# Designing a minibinder against a bacterial deaminase

The target is a bacterial CMP/dCMP-type deaminase domain-containing protein.

Target sequence: MSKIGEREPIESVLMKFALLLSTRSTCERLNVGCIITSNDFQRVYSYGYNGNAKGFENKCDSNETGKCGCIHAEANALIKCSIVDAQKVILITQSPCKMCAKMIVNSGASRVYYFSNYRLDEGLQILSRGNILTSKIDL

Starting binder sequence: STMTKKEYAEELAKIIGDPEIAEIFQQFIELNEDDPDMLEAIARFLQEYLKDNGVDVDLDFSRN

Structure prediction before any mutation:
Amino acid sequence: MSKIGEREPIESVLMKFALLLSTRSTCERLNVGCIITSNDFQRVYSYGYNGNAKGFENKCDSNETGKCGCIHAEANALIKCSIVDAQKVILITQSPCKMCAKMIVNSGASRVYYFSNYRLDEGLQILSRGNILTSKIDL
Amino acid sequence: STMTKKEYAEELAKIIGDPEIAEIFQQFIELNEDDPDMLEAIARFLQEYLKDNGVDVDLDFSRN
């Protein structure tokens, strides 16, 4: 669908795929997908979507706000990311909450792409304080 | 028919017409060799991407 230039930017294609990944989430409150790549997009390091711990039931632990217990997409992706000391790009379908933004700062990420805003912008502020570039992708 | 990983990647790159996209999705396929539901999701995504670019093919990555 992109008509700018000769081909769609790879980060936009990857964000569309991250949106598809988010549909695999069984969380009733929020569906998020995350992809982690090398800075030049030549390597996929990991991906994730939000969900319960491995081997647990595919549903929230509780209906109460804040007690779902599902692990966030970016945390799931970071746990699976084998590249510790290399810079990386993180694509997330929704901008991160405060805790996940701090995890991203500690991960050595150089840039975060996001599609939609989380209700609070504290995560984006934390990324900025951590010198991580952020770009919102418009699909 | 059975193809090596290299032969399959080369065919995918020809169909997609964009080597960067072909390479990254080949890596997604390799990461999910034991997850047929994810391989189906990847196949449907690439089919839609290709259709938007004028190519109508059936893809199936779940066969060994």
């Amino acid at each position: 669908m992109s008509k700018i230039g000769e081909r769609e930017p790879i980060e936009s294609v990857l964000m569309k795929f991250a949106l598809l990944l988010s549909t695999r989430s069984t969380c009733e409150r929020l569906n998020v997908g995350c992809i982690i790549t090398s800075n030049d997009f030549q390597r996929v390091y990991s991906y994730g979507y939000n969900g319960n711990a491995k081997g647990f039931e595919n549903k929230c632990d509780s209906n109460e706000t804040g007690k779902c217990g599902c692990i966030h997409a970016e945390a799931n992706a970071l746990i699976k990311c084998s590249i510790v000391d290399a810079q990386k790009v993180i694509l997330i379908t929704q901008s991160p909450c405060k805790m996940c933004a701090k995890m991203i700062v500690n991960s050595g990420a150089s840039r975060v792409y996001y599609f939609s805003n989380y209700r609070l912008d504290e995560g984006l502020q934390i990324l900025s304080r951590g010198n991580i570039l952020t770009s919102k992708i418009d699909l | 028919s059975t193809m090596t990983k290299k032969e399959y990647a080369e065919e995918l790159a020809k169909i997609i017409g964009d080597p960067e996209i072909a390479e990254i999705f080949q890596q997604f396929i390799e990461l999910n060799e034991d997850d047929p539901d994810m391989l189906e999701a990847i196949a449907r995504f690439l089919q839609e991407y290709l259709k938007d670019n004028g190519v109508d093919v059936d893809l199936d990555f779940s066969r060994n």

All structures and binding changes described here are computational predictions, not experimental observations.

## The start of binder helix 2

Trial 1 introduces E20Q, I21V and E23R. Binder Glu20 forms a salt bridge with target Arg7, Ile21 grazes target Ile10 and Val13, and Glu23 just reaches target Gln42. The variant is a better predicted binder and becomes the reference. Gln20 trades the salt bridge for packing on Ile10, Val21 settles against Ile10 and Val13, and Arg23 hydrogen-bonds to Gln42. Closer packing and the long arginine's reach may both contribute.

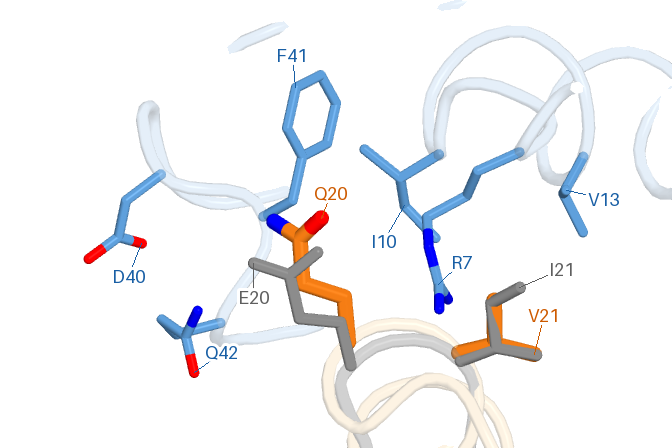
E20Q and I21V near target Arg7, Ile10 and Val13, with old side chains gray, new ones orange and target residues blue. Dashes in these pictures mark polar contacts in a single prediction; some don't hold up in repeat predictions, and the text doesn't count them.

## The surface around target Phe17 and Val44

Trial 2 combines Q27K and M38W. Binder Gln27 hydrogen-bonds to the backbone of target Gln42 and Val44, while Met38 lies against target Phe17, Leu21 and Arg24. A large predicted loss follows, with no reliable binding pose. Lysine cannot both donate and accept hydrogen bonds as an amide does, and tryptophan may be too bulky.

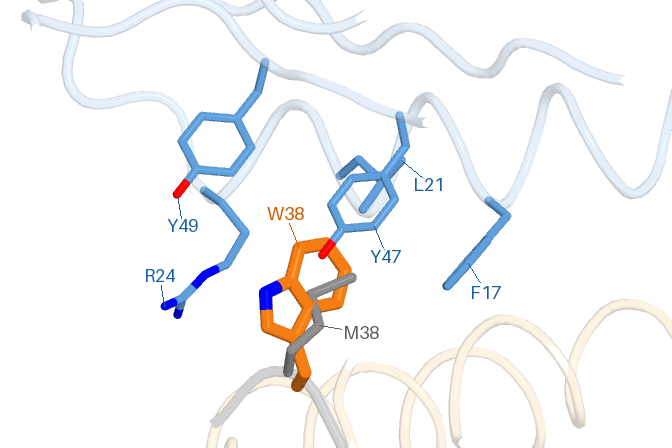
M38W beside target Phe17, Leu21, Arg24 and Tyr47.

Trial 3 makes R23V, I24M and F28V. Binder Arg23 contacts target Gln42, Ile24 rests on target Phe41 and Val44, and Phe28 sits among target Leu14, Phe17, Ile35, Val44 and Tyr47. This is a far poorer predicted binder, and its placement is uncertain. Valine can neither supply arginine's hydrogen bond nor, presumably, fill the ring's hydrophobic pocket.

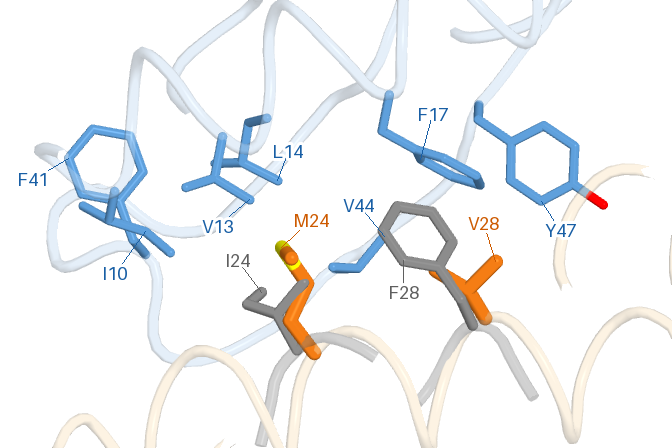
I24M and F28V near target Leu14, Phe17, Phe41 and Val44.

In trial 4, the mutations are I24F, F25Y and L31F. Binder Ile24 and Leu31 both touch target Val44, and Phe25 touches target Val13 and Phe17. The set is predicted to be strongly deleterious. No dependable pose emerges, but enlarging three neighbors could crowd the helix face.

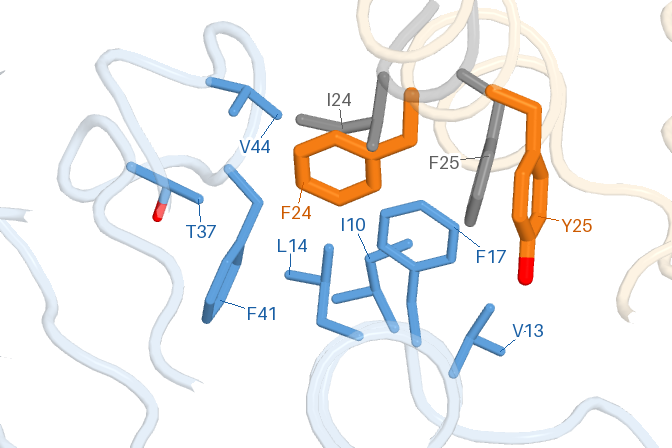
I24F and F25Y near target Val13, Phe17, Phe41 and Val44.

Trial 5 pairs I24L, at the contact with target Phe41 and Val44, with F45L in helix 3. Binder Phe45 covers target Val13, Lys16, Phe17 and Leu20. The variant is expected to be a much weaker binder. Leu24 meets target Ile10 and Leu14 instead of isoleucine's partners, and Leu45 no longer reaches Val13. Both remain hydrophobic, so shape and size probably matter.

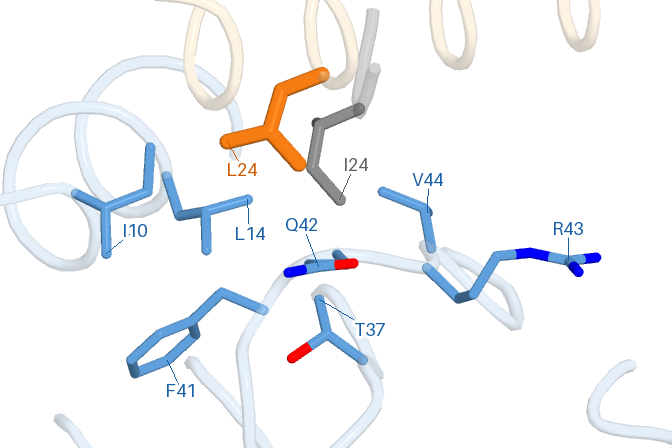
I24L among target Ile10, Leu14, Phe41 and Val44.

Trial 6 brings F28L, N32R and M38N. Binder Phe28 fills its pocket, Asn32 hydrogen-bonds to target Tyr47, and Met38 touches target Phe17, Leu21 and Arg24. The result is a predicted loss. Leu28 misses Leu14 and Ile35, and Asn38 touches only Tyr47. Backbone hydrogen bonds join positions 28 and 32 to Tyr47, and binder Asp37 gains a salt bridge to target Arg24, but these apparently cannot offset the lost packing.

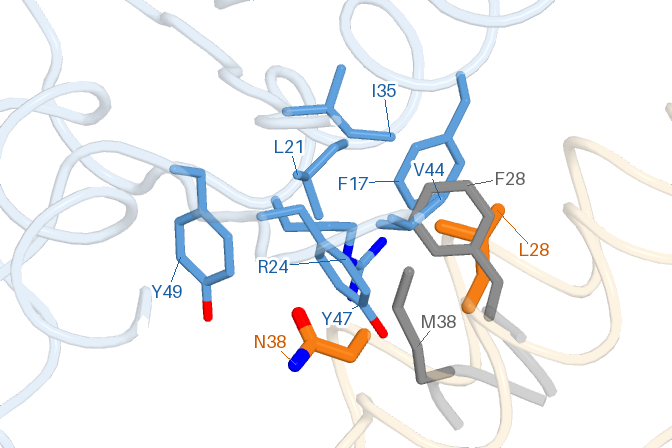
F28L and M38N near target Phe17, Leu21, Ile35 and Tyr47.

## The target strand and the binder's periphery

Trial 7 tests L31M and R44E. Binder Leu31 touches target Val44, while binder Arg44 has no lasting target contact. Together they are predicted to be neutral, so the trial 1 design remains the reference. Met31 adds a contact with target Tyr47 and Glu44 stays unengaged; the extra packing brings no evident net benefit.

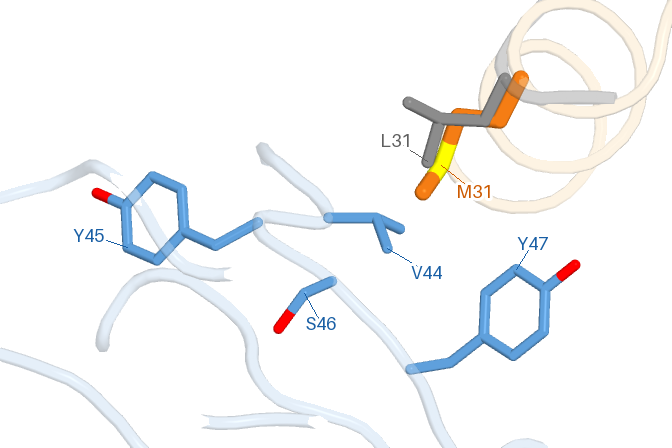
L31M beside target Val44, Ser46 and Tyr47.

Trial 8 makes Q27P and F28H, replacing the binder's link to the backbone of target Gln42 and Val44 and the ring beside target Phe17. The predicted loss is large, and the pose is unresolved. Proline likely distorts helix 2 while removing the hydrogen-bonding amide, and histidine is polar for so hydrophobic a pocket.

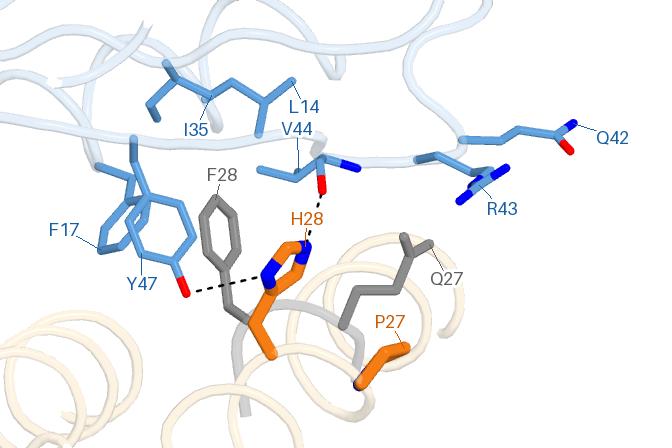
Q27P and F28H near target Phe17, Gln42, Val44 and Tyr47.

Trial 9 couples L31M with L59F. Binder Leu31 rests on target Val44, and Leu59 lies in a loop without steady target contact. This variant is expected to be a stronger binder, and both mutations enter the reference. Met31 stretches along target Val44, Ser46 and Tyr47, while Phe59 stays off the interface. The longer, flexible methionine may suit the strand, but L31M also appeared in the neutral trial 7, so it cannot take sole credit.

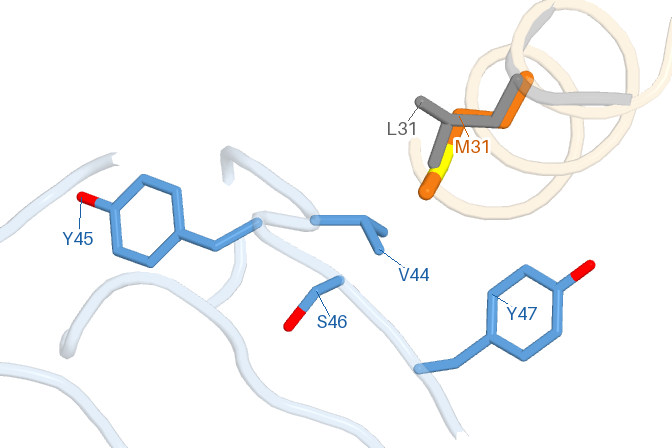
L31M alongside target Val44, Tyr45, Ser46 and Tyr47.

Trial 10 applies D56E and D60G to binder loop residues with no persistent target contacts. Predicted binding is essentially unchanged, and neither is kept. The new residues also stay clear of the target, which probably explains the indifference.

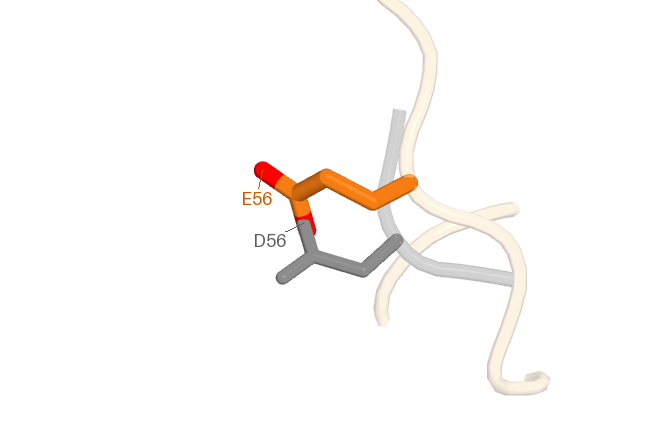
D56E, with no target residue close enough to be drawn.

## The helix face against target Val13, Phe17 and Phe41

Trial 11 combines I24L, F25Y and Y49F. In the reference, binder Ile24 touches target Phe41 and Val44, Phe25 touches target Phe17, and Tyr49 touches target Val13. A much poorer predicted binder results. Leu24 again shifts to Ile10 and Leu14, Tyr25 only skims the target, and Phe49 disengages. Binder Val21, Arg23 and Gln27 also lose packing, suggesting that helix 2 sits less snugly.

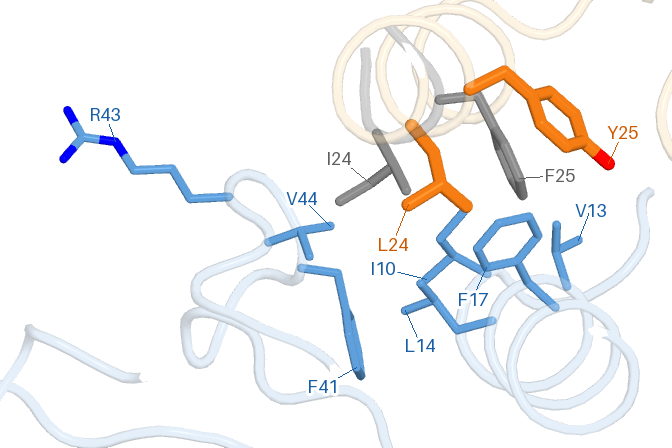
I24L and F25Y near target Ile10, Leu14, Phe17 and Val44.

Trial 12 joins I24R to Y49F, altering the binder's contacts with target Phe41, Val44 and Val13. The pair is predicted to be highly deleterious, with no trustworthy pose. Placing a charge against nonpolar Phe41 and Val44 is a plausible cost.

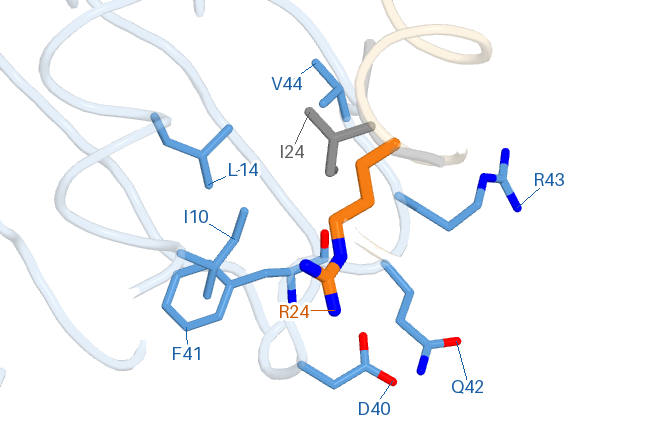
I24R near target Leu14, Phe41 and Val44.

Trial 13 makes Q20N, F28Y and D35S. Binder Gln20 leans on target Ile10, Phe28 occupies its pocket, and Asp35 brushes target Arg24. The outcome is a large predicted loss. Asn20 switches to a hydrogen bond with target Gln42, Ser35 loses touch, and Tyr28 keeps the ring's partners except Leu14. The pocket may accommodate a hydroxyl poorly, and binder Met31 also slips off target Ser46.

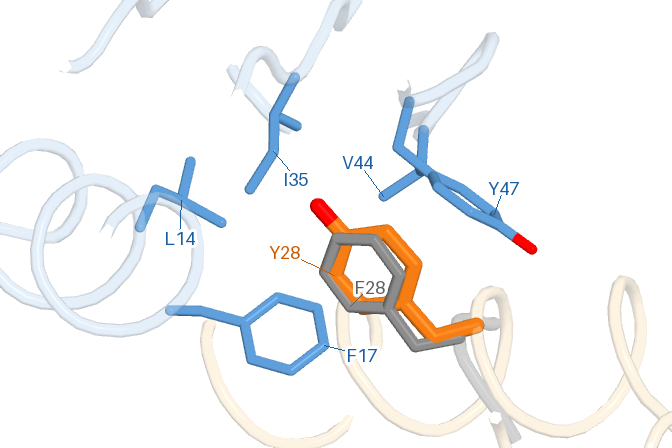
F28Y among target Leu14, Phe17, Ile35, Val44 and Tyr47.

## From target Arg7 to the hydrophobic center

Trial 14 pairs D18E and M38F. Binder Asp18 packs against target Arg7 and forms a salt bridge with it; Met38 touches target Phe17, Leu21, Arg24 and Tyr47. The variant is expected to be a weaker binder. Glu18 keeps the bridge without the packing, Phe38 retains methionine's partners, and Met31 loses target Ser46. These modest differences do not clearly explain the result.

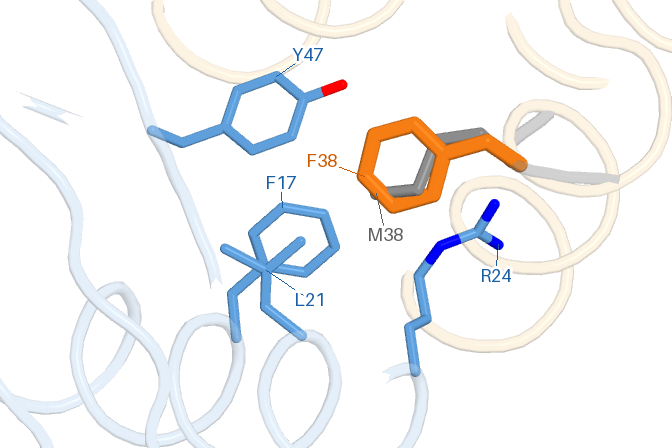
M38F beside target Phe17, Leu21, Arg24 and Tyr47.

In trial 15, F25Y and F28M replace two binder rings that both contact target Phe17. This is a far poorer predicted binder. Tyr25 holds no steady contact, and Met28 misses target Leu14 and Ile35. Methionine probably lacks the breadth to fill the pocket, and the added hydroxyl may unsettle position 25.

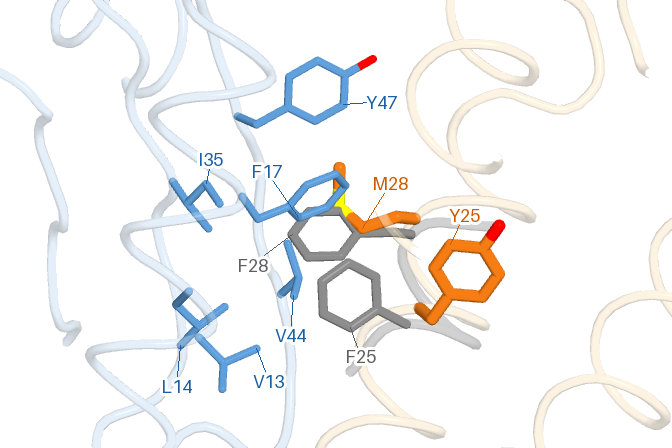
F25Y and F28M near target Leu14, Phe17 and Ile35.

Trial 16 introduces I24M, Q27P and A41R. Binder Ile24 and Gln27 engage the target loop from Phe41 to Val44, while Ala41 grazes target Leu20 and Arg24. The predicted loss is severe, and the binder cannot be placed reliably. Proline may again disrupt the helix, and Arg41 would bring positive charge near target Arg24.

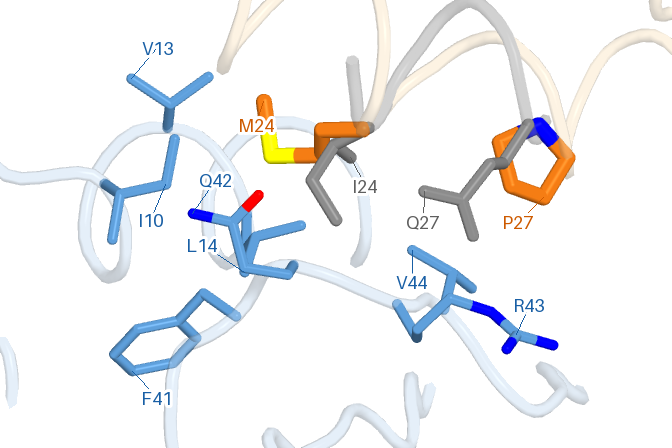
I24M and Q27P beside target Phe41, Gln42, Arg43 and Val44.

Trial 17 makes D18N, F25W and I42Q. Binder Asp18 pairs with target Arg7, and Phe25 and Ile42 both rest on target Phe17. A much weaker binder is expected, with its pose in doubt. Asparagine lacks the charge for a salt bridge, while extra bulk and polarity may spoil the packing around Phe17.

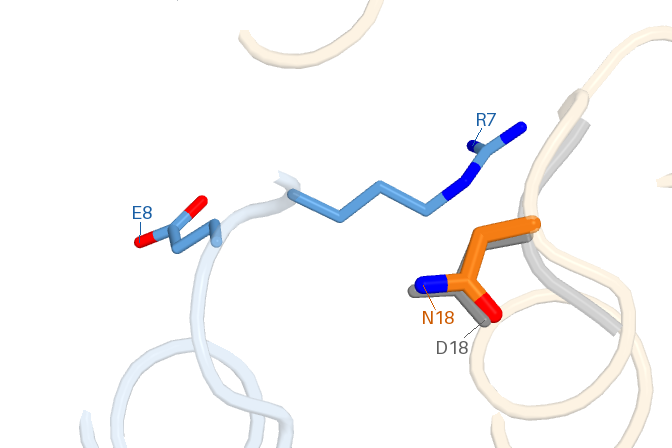
D18N near target Arg7 and Glu8.

Trial 18 tests G17A and S62R in the binder's loops. Gly17 lies just within reach of target Arg7, and Ser62 makes no stable contact. The pair is predicted to be neutral and is not retained. Neither replacement engages the target, so little seems to be at stake here.

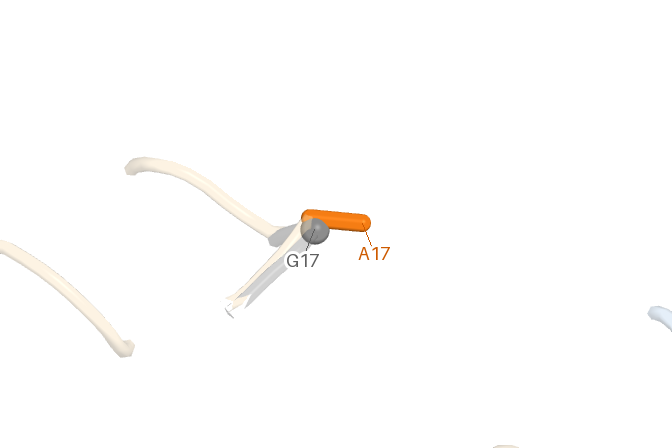
G17A, with no target residue near enough to be shown.

Trial 19 combines V21D and F28M. Binder Val21 covers target Ile10 and Val13, and Phe28 sits in its pocket. The mutations are predicted to be strongly deleterious. Asp21 loses Val13, Met28 again misses Leu14 and Ile35, and binder Gln20, Arg23 and Gln27 lose packing. A charge on a nonpolar patch and an underfilled pocket are both likely costs.

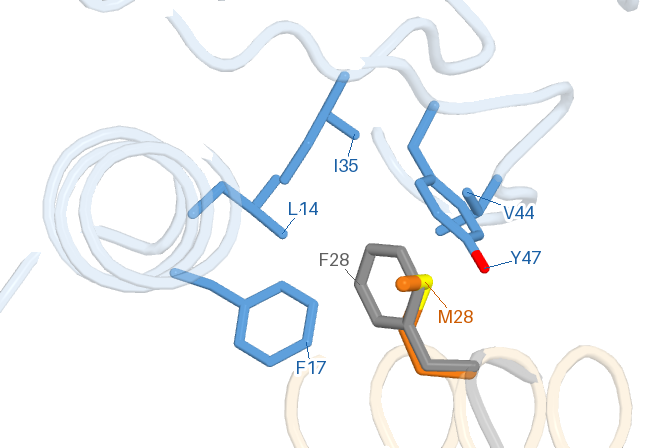
F28M among target Leu14, Phe17, Ile35, Val44 and Tyr47.

## The whole interface

The best design comes from trial 9 and carries E20Q, I21V, E23R, L31M and L59F. It is a far better predicted binder than the starting design, and its interface is modelled with confidence.

Final binder sequence: STMTKKEYAEELAKIIGDPQVARIFQQFIEMNEDDPDMLEAIARFLQEYLKDNGVDVDFDFSRN

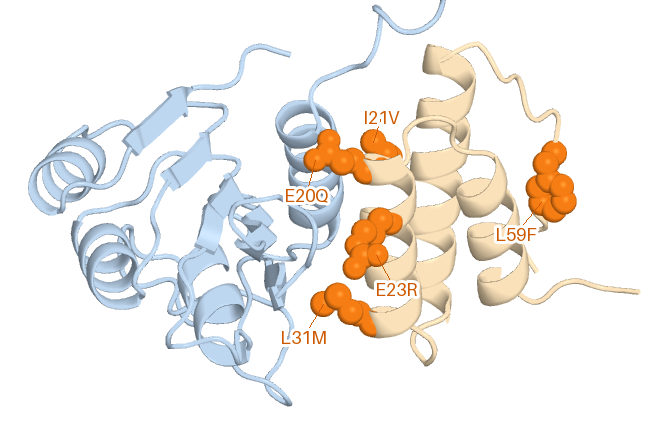
The final complex, with the target pale blue, the binder pale orange and side chains that differ from the start as orange spheres.

The predictions favor a closely fitted hydrophobic center, although every trial changes several residues, so individual preferences remain inferences. Binder Phe28 fills the pocket lined by target Leu14, Phe17, Ile35, Val44 and Tyr47, and branched Ile24 fits against target Phe41 and Val44. Binder Phe25, Met38, Ile42 and Phe45 surround target Phe17 with nonpolar side chains. Small, hydrophobic Val21 suits target Ile10 and Val13, and flexible Met31 follows the strand to target Tyr47.

Around this center, the favored polar contacts are binder Asp18 with target Arg7, Arg23 with target Gln42, the Gln27 amide with the backbone of target Gln42 and Val44, and Asn32 with target Tyr47. The predictions argue against replacing binder Phe28 or Ile24 even with similar residues, enlarging Phe25, putting proline in helix 2, or placing charges on the hydrophobic patches.